# Nanobody substitutions against flagellar protein FliT

The target is flagellar protein FliT from Salinisphaera.

Target sequence: MGHDGDILDRYEMIRDYSRMMQHYARAGDWDRLLELQAAYVGAMEALADAEHKVTLSAGANDRKIDLIGEIRIAEAEVRECLDRRMSELSRDMADSRQRWNAARAYETQGRA

Starting nanobody, numbered sequentially along its chain: EVQLVESGGGLVQAGGSLRLSCVASGIFSSLKIMAWYRQPPGNERDWVATIAYNLPLYADSVKGRFTVSRDNAKNTLYLQMNSLEPEDTATYYCWDLRRDIWGQGTLVTVSS

In silico complex, binder last:
């Protein structure tokens, strides 16, 4: 397999993890997303350590670029899912606060 | 073409054990991230366990009772199910992340 293959295998593993994170984010399984994130970070750190020791061939570098592209697409969807989730929670909290404020305003107005 | 075939399901008494197998046919270079799901009667498909390279992950409801493993020489994913409970009754499916393919399922019925 050689040094090129080892580096590419690590990129493929990170790509696979990013796609699994994408799966959990789509399903709203935030606990599983968090658990996998630790493995993802560990894989990224191990890649950084291994990669600084190796110069890839032109062909392997092209494959690396493709894998990075796949990773970024998956990460973008995970972020989109998280942003959508946070927006929904913020609206629910704002709606609850609005109803609370309206109730309190009516109460104080009725007292006056 | 790659196909996944589950087997090992059946009728078992509560407290019993079963071992499910999922055999992948075809040329494989991608049995890296695989998962078990289950669909209880009349319900949606729920995640059970994932094996991601050497990292197993489990749903809370099965932790300590189920073990996911892989034999790459046989292209087989396993799910060892111990201390089975009636709520474990479901059709169990295996899933391959890279190809986004599912097996046909194997039925597990746990009687009290």
């Amino acid at each position: 397999m050689g040094h090129d293959g080892d580096i590419l295998d690590r990129y493929e593993m990170i790509r696979d993890y990013s796609r699994m994170m994408q799966h959990y984010a789509r399903a709203g399984d935030w606990d599983r997303l968090l658990e996998l994130q630790a493995a993802y970070v560990g894989a990224m750190e191990a890649l950084a350590d291994a990669e600084h020791k190796v110069t890839l061939s032109a062909g392997a570098n092209d494959r690396k670029i493709d894998l990075i592209g796949e990773i970024r697409i998956a990460e973008a969807e995970v972020r989109e899912c998280l942003d959508r989730r946070m927006s929904e929670l913020s609206r629910d909290m704002a709606d609850s606060r609005q109803r609370w404020n309206a109730a309190r305003a009516y109460e104080t107005q009725g007292r006056a | 073409e790659v196909q996944l075939v589950e087997s090992g399901g059946g009728l078992v008494q509560a407290g019993g054990s079963l071992r499910l197998s999922c055999v992948a046919s075809g040329i494989f270079s991608s049995l890296k991230i695989m998962a078990w799901y289950r669909q209880p009667p009349g319900n949606e498909r729920d995640w059970v366990a994932t094996i991601a390279y050497n990292l197993p992950l489990y749903a809370d409801s099965v932790k300590g009772r189920f073990t996911v493993s892989r034999d790459n020489a046989k292209n087989t994913l396993y799910l060892q199910m111990n201390s089975l409970e009636p709520e474990d009754t479901a059709t169990y499916y295996c899933w391959d992340l890279r190809r986004d393919i599912w097996g046909q399922g194997t039925l597990v019925t746990v009687s009290s």

All structures and binding effects here are computed predictions, with no experimental measurement behind them.

## Trial 1: I33H

I33H ranks worse than the starting design, which is the first reference. In the binder's CDR1 loop, I33 rests against target D16 and M20. With histidine, the complex has no reliable predicted arrangement. A polar ring is probably a poorer partner for methionine than an aliphatic side chain is.

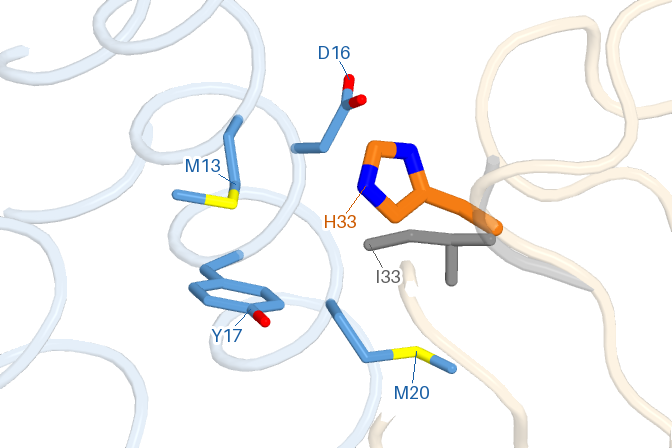
I33H overlaid on the reference pose, with the old side chain gray, the new one orange, and target M13, D16, Y17 and M20 blue. These views use one predicted model apiece and draw its polar contacts as dashes; the text follows the consensus of the predictions, so the two can differ.

## Trial 2: L57N

Predicted binding is reduced by L57N. The binder's L57, in CDR2, lies against target E35, whose side chain offers nonpolar carbons as well as a charged tip. Asparagine is more polar and may cover that surface poorly, although the variant cannot be placed with confidence.

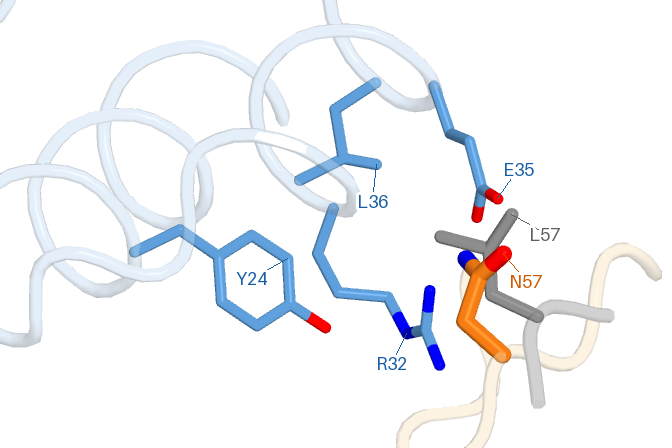
L57N beside target Y24, R32, E35 and L36.

## Trial 3: L97K

L97K ranks lower than the reference. Leucine at this CDR3 position contacts target D16, R19 and M20, whereas the lysine variant has no dependable pose. Lysine could in principle pair with the aspartate, but the nearby arginine and methionine plausibly favor an uncharged, hydrophobic neighbor.

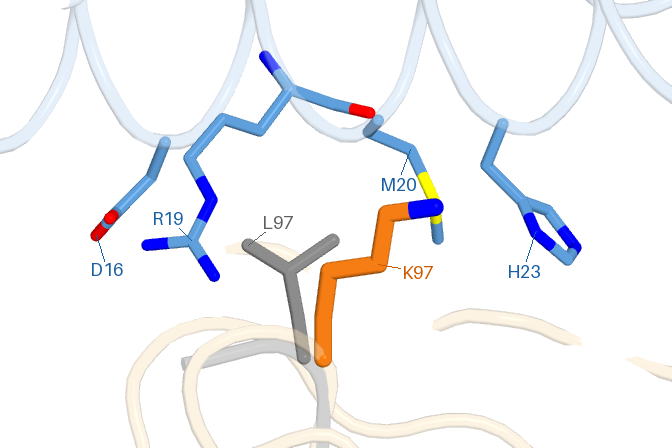
L97K laid onto the reference pose near target D16, R19, M20 and H23.

## Trial 4: A52P

With A52P, the modelled interaction gets weaker. The binder's A52, in CDR2, only grazes target Y17, so lost contact explains little, and the variant's placement is uncertain. Proline restricts the backbone and removes an amide hydrogen, which might distort the loop.

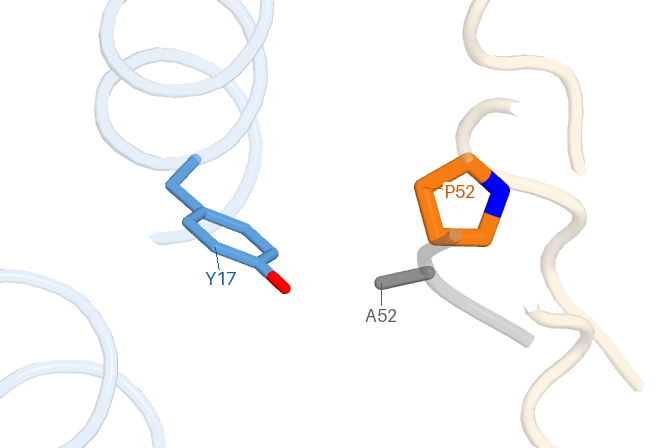
A52P next to target Y17.

## Trial 5: Y53V

The Y53V variant is predicted to bind more weakly. From CDR2, Y53 lies across target M13, D16 and Y17 and hydrogen-bonds to D16. Valine yields no trustworthy pose. It lacks both the broad ring and the hydroxyl, and either loss could matter.

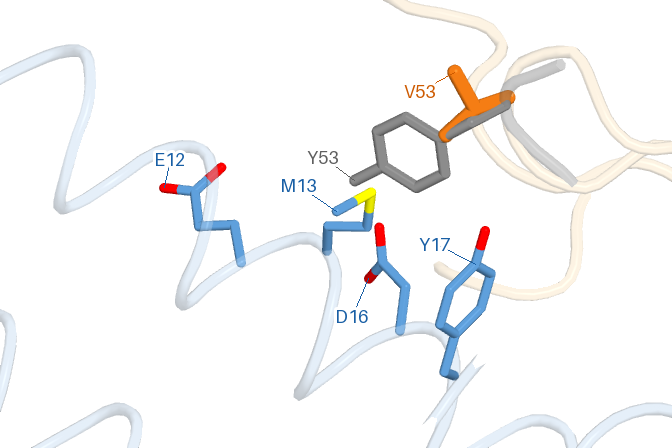
Y53V superposed on the reference pose, with target E12, M13, D16 and Y17.

## Trial 6: I33A

I33A ranks worse than the reference. Alanine leaves only a methyl group where isoleucine reaches target D16 and M20, and the binding geometry becomes uncertain. Being nonpolar is apparently not enough at this position if the side chain is too small.

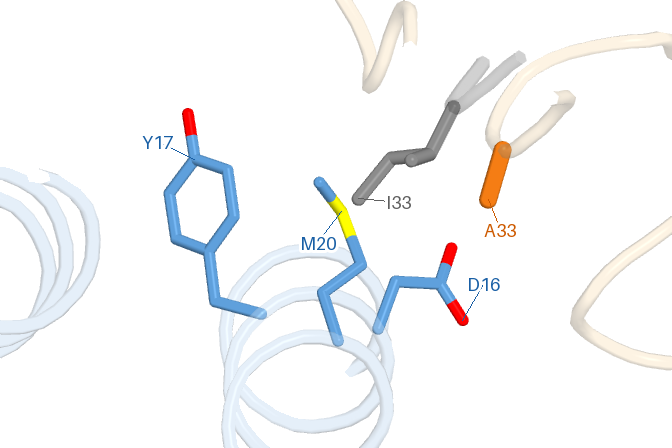
I33A with target D16, Y17 and M20.

## Trial 7: I33Y

I33Y reduces predicted binding. Tyrosine puts a large ring where isoleucine fits against target D16 and M20, and no clear pose emerges. Taken with histidine and alanine, this suggests a site with limits on both size and shape.

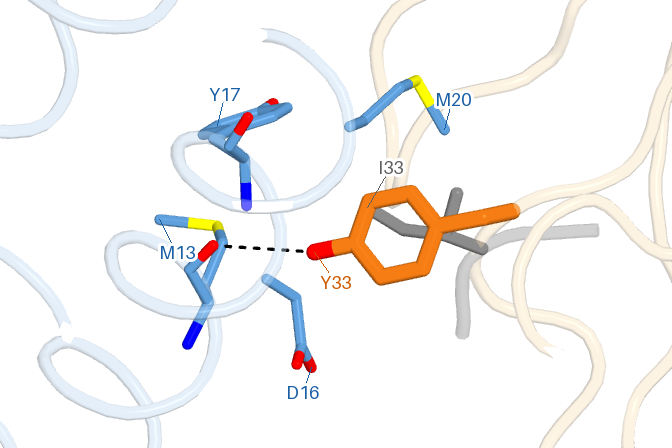
I33Y among target M13, D16, Y17 and M20.

## Trial 8: L97A

The design carrying L97A ranks lower. Alanine removes most of the carbon surface that leucine presents to target D16, R19 and M20, and the variant is not reliably positioned. Since no charge is added this time, hydrophobic bulk itself seems to count.

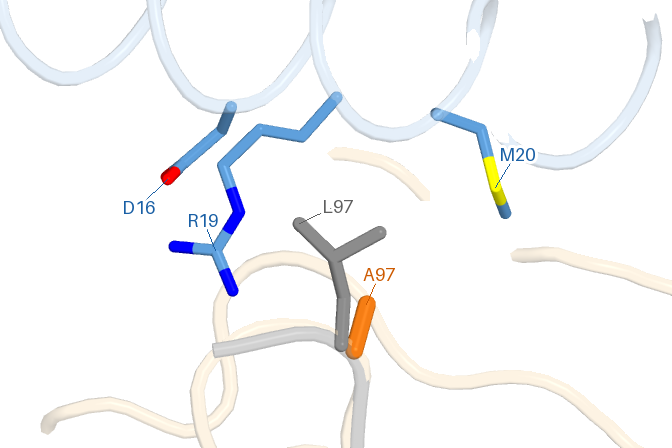
L97A overlaid on the reference pose beside target D16, R19 and M20.

## Trial 9: L57Y

L57Y makes the modelled interaction weaker. Leucine sits against target E35, while the contacts of tyrosine cannot be assigned with confidence. As asparagine also ranks lower, the site may prefer an aliphatic shape to either a small amide or a long, rigid ring.

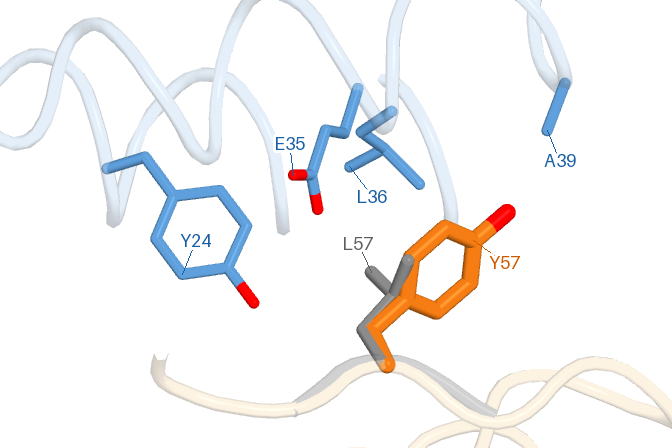
L57Y placed on the reference pose, with target Y24, E35, L36 and A39.

## Trial 10: Y53E

Y53E ranks worse than the reference. It removes the ring that covers target M13, D16 and Y17, along with the hydroxyl that can donate a hydrogen bond. The new pose is unresolved, but repulsion between glutamate and target D16 could add to the cost of losing tyrosine.

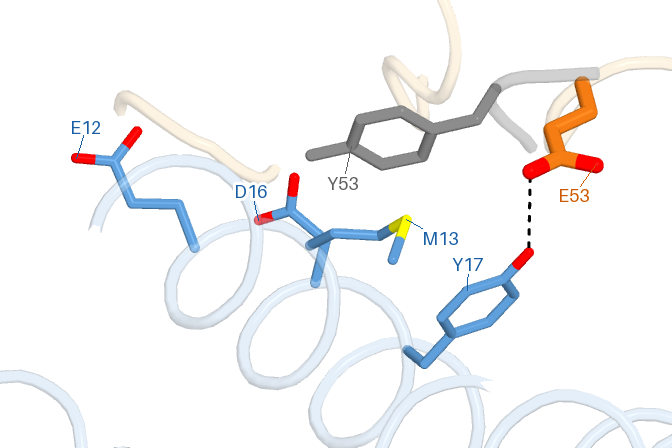
Y53E near target E12, M13, D16 and Y17.

## Trial 11: I33R

With I33R, the nanobody is predicted to bind more weakly. Isoleucine touches target D16 as well as M20, so a salt bridge from arginine is conceivable, yet no convincing pose supports one. The long, charged side chain probably fits this spot poorly despite the neighboring acid.

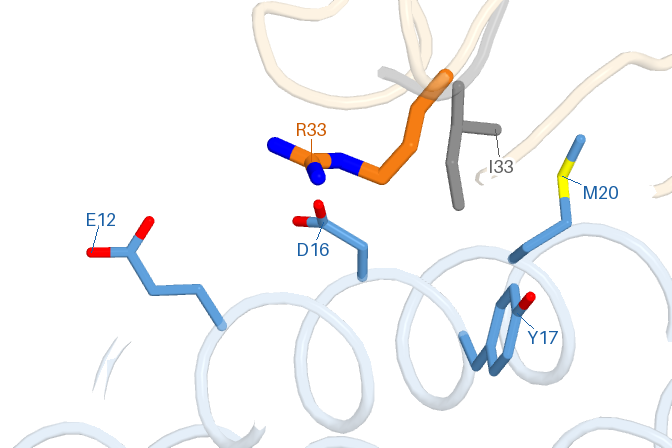
I33R laid onto the reference pose by target E12, D16, Y17 and M20.

## Trial 12: R98D

Predicted binding is reduced with R98D. The binder's R98, in CDR3, leans on target D16 and forms salt bridges with E12 and D16, despite sitting close to the target's positive R15. Aspartate leaves the pose in doubt. Reversing the charge likely turns attraction to those acids into repulsion.

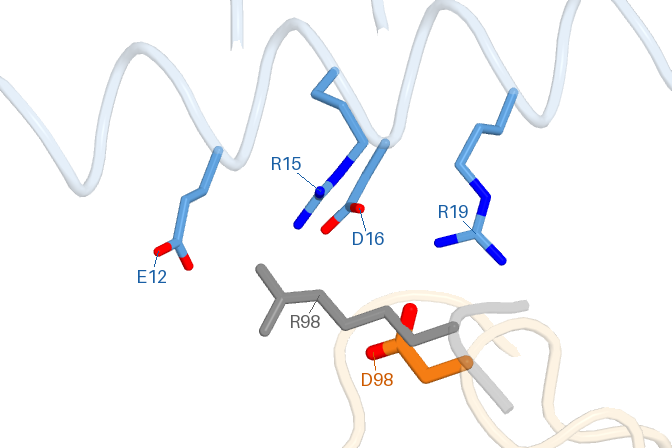
R98D with target E12, R15, D16 and R19.

## Trial 13: L55R

L55R ranks lower, so the starting design is still the reference. In CDR2, L55 makes only glancing contact with target L36 and A39, and the arginine variant has no well-defined placement. Such light contacts hardly explain the result, though a charge may be unwelcome beside these nonpolar residues.

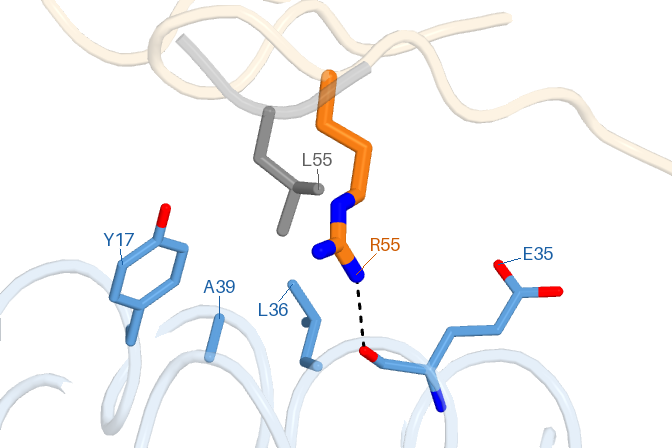
L55R beside target Y17, E35, L36 and A39.

## Trial 14: L97F

L97F ranks better and becomes the reference. Leucine contacts target D16, R19 and M20; phenylalanine keeps R19 and M20 but gives up D16. The gain therefore does not show up as extra partners. One reading is that the flat ring fits better against methionine and the carbon stem of arginine, supplying the uncharged bulk that lysine and alanine lack.

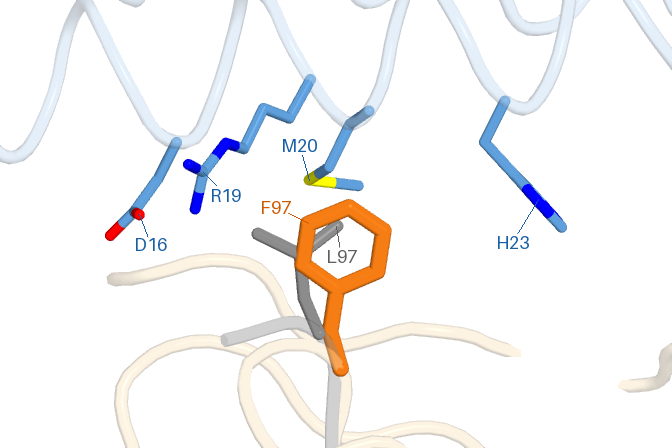
L97F beside target D16, R19, M20 and H23.

## Trial 15: I33V

Added to L97F, I33V improves predicted binding, and both substitutions are carried forward. Valine touches target D16 and M20 just as isoleucine does, so the contacts do not explain the gain. It keeps the branched, nonpolar shape with one carbon fewer, and may fit more comfortably without shrinking as far as alanine.

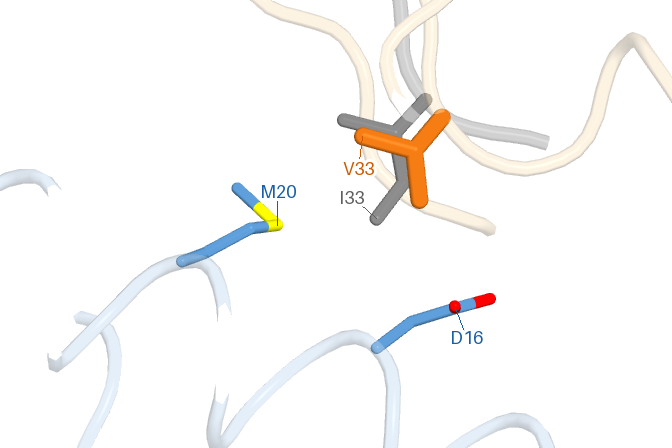
I33V with target D16 and M20.

## Trial 16: L57R

L57R ranks far worse than the L97F + I33V reference and is not kept. In that reference, the binder's L57 nestles among target R32, E35 and L36. Arginine gives no credible pose. Any attraction to the glutamate may be outweighed by the nearby positive charge and the loss of leucine's nonpolar fit, a loss shared by the asparagine and tyrosine variants.

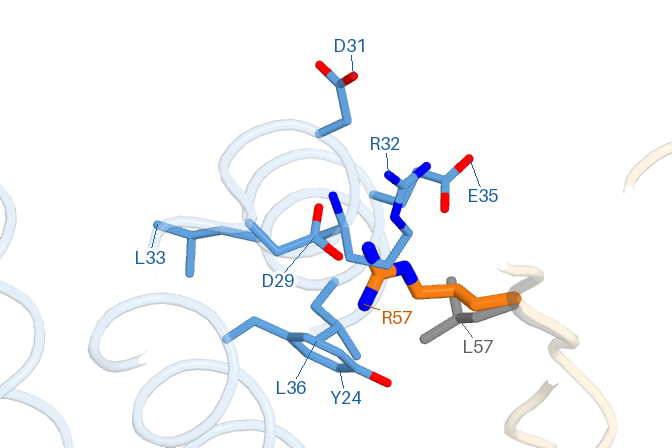
L57R superposed on the reference pose, with target residues including Y24, R32, E35 and L36.

## Trial 17: A52I

The A52I variant is predicted to bind more tightly and becomes the new reference. Before the substitution, the binder's A52 touches target M20. Isoleucine keeps that contact and also reaches target D16, Y17 and L36, while the binder's V33 loses its contact with M20. The larger side chain seems to fill spare room and take over part of V33's role, without the backbone constraint of proline.

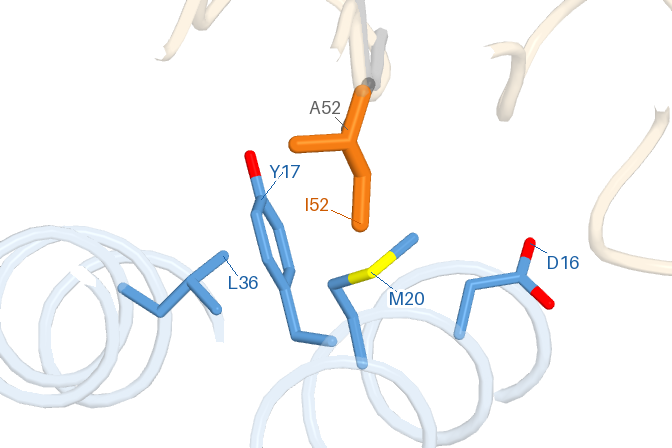
A52I among target D16, Y17, M20 and L36.

## Trial 18: R98A

With R98A, the modelled interaction gets far weaker, and the reference stands. R98 here forms a salt bridge with target D16 while lying near target R15; alanine makes no persistent contact. Elsewhere, the binder's V33 and I52 lose contact with D16, and its framework W47 loses a hydrogen bond to target Y24. Together with R98D, this suggests that the salt bridge helps seat the wider interface.

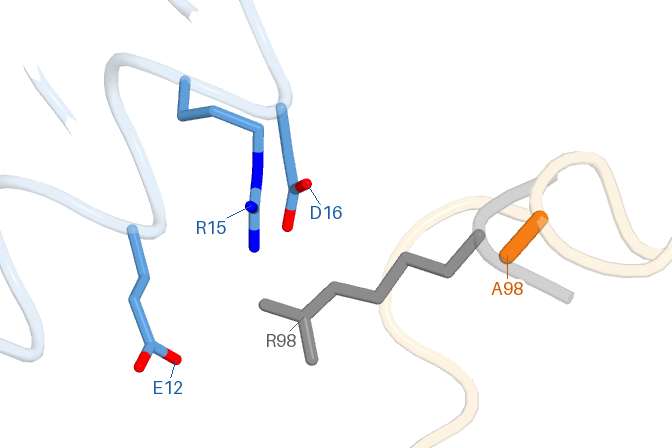
R98A near target E12, R15 and D16.

## The resulting design

The best design is I33V + A52I + L97F, which ranks far better than the start and has a confidently predicted interface.

Final sequence: EVQLVESGGGLVQAGGSLRLSCVASGIFSSLKVMAWYRQPPGNERDWVATIIYNLPLYADSVKGRFTVSRDNAKNTLYLQMNSLEPEDTATYYCWDFRRDIWGQGTLVTVSS

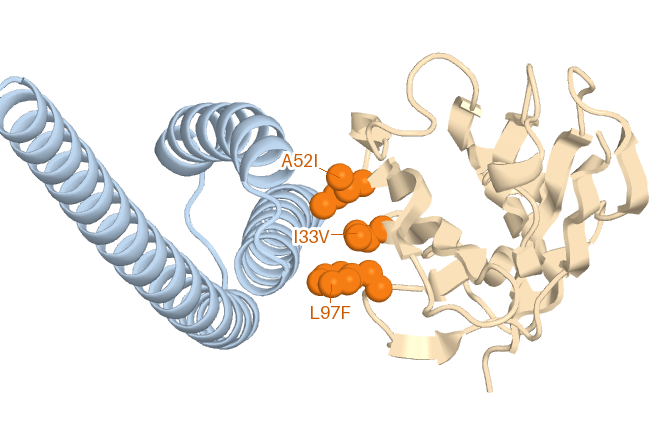
The whole final complex, with the target pale blue, the binder pale orange and the side chains changed by I33V + A52I + L97F as orange spheres.

## What this target wants from a binder

The predictions favor well-fitted hydrophobic side chains on the helical surface around target M20. At binder position 52, isoleucine spans target D16, Y17, M20 and L36. At 97, phenylalanine covers target R19, M20 and, in the final model, H23. Position 33 does best with compact, branched valine. Leucine is favored at 55, against target L36, and at 57, against target Y24, R32, E35 and L36.

Target D16 appears to be the polar anchor, taking a hydrogen bond from the binder's Y53 and a salt bridge from R98, and the predictions favor keeping both residues. Other modelled contacts are untested by substitution: binder W47 and T50 hydrogen-bond to target Y24, binder Y37 and W95 engage target H23, and binder D60 pairs with target R32.

The predictions disfavor a positive charge at binder positions 33, 55, 57 and 97, even where a target acid is close. They also disfavor rings at 33, asparagine or tyrosine at 57, proline at 52, alanine at 33 or 97, and valine or glutamate at 53. Replacing R98 with aspartate or alanine reduces predicted binding, and the largest losses come from R98A and L57R.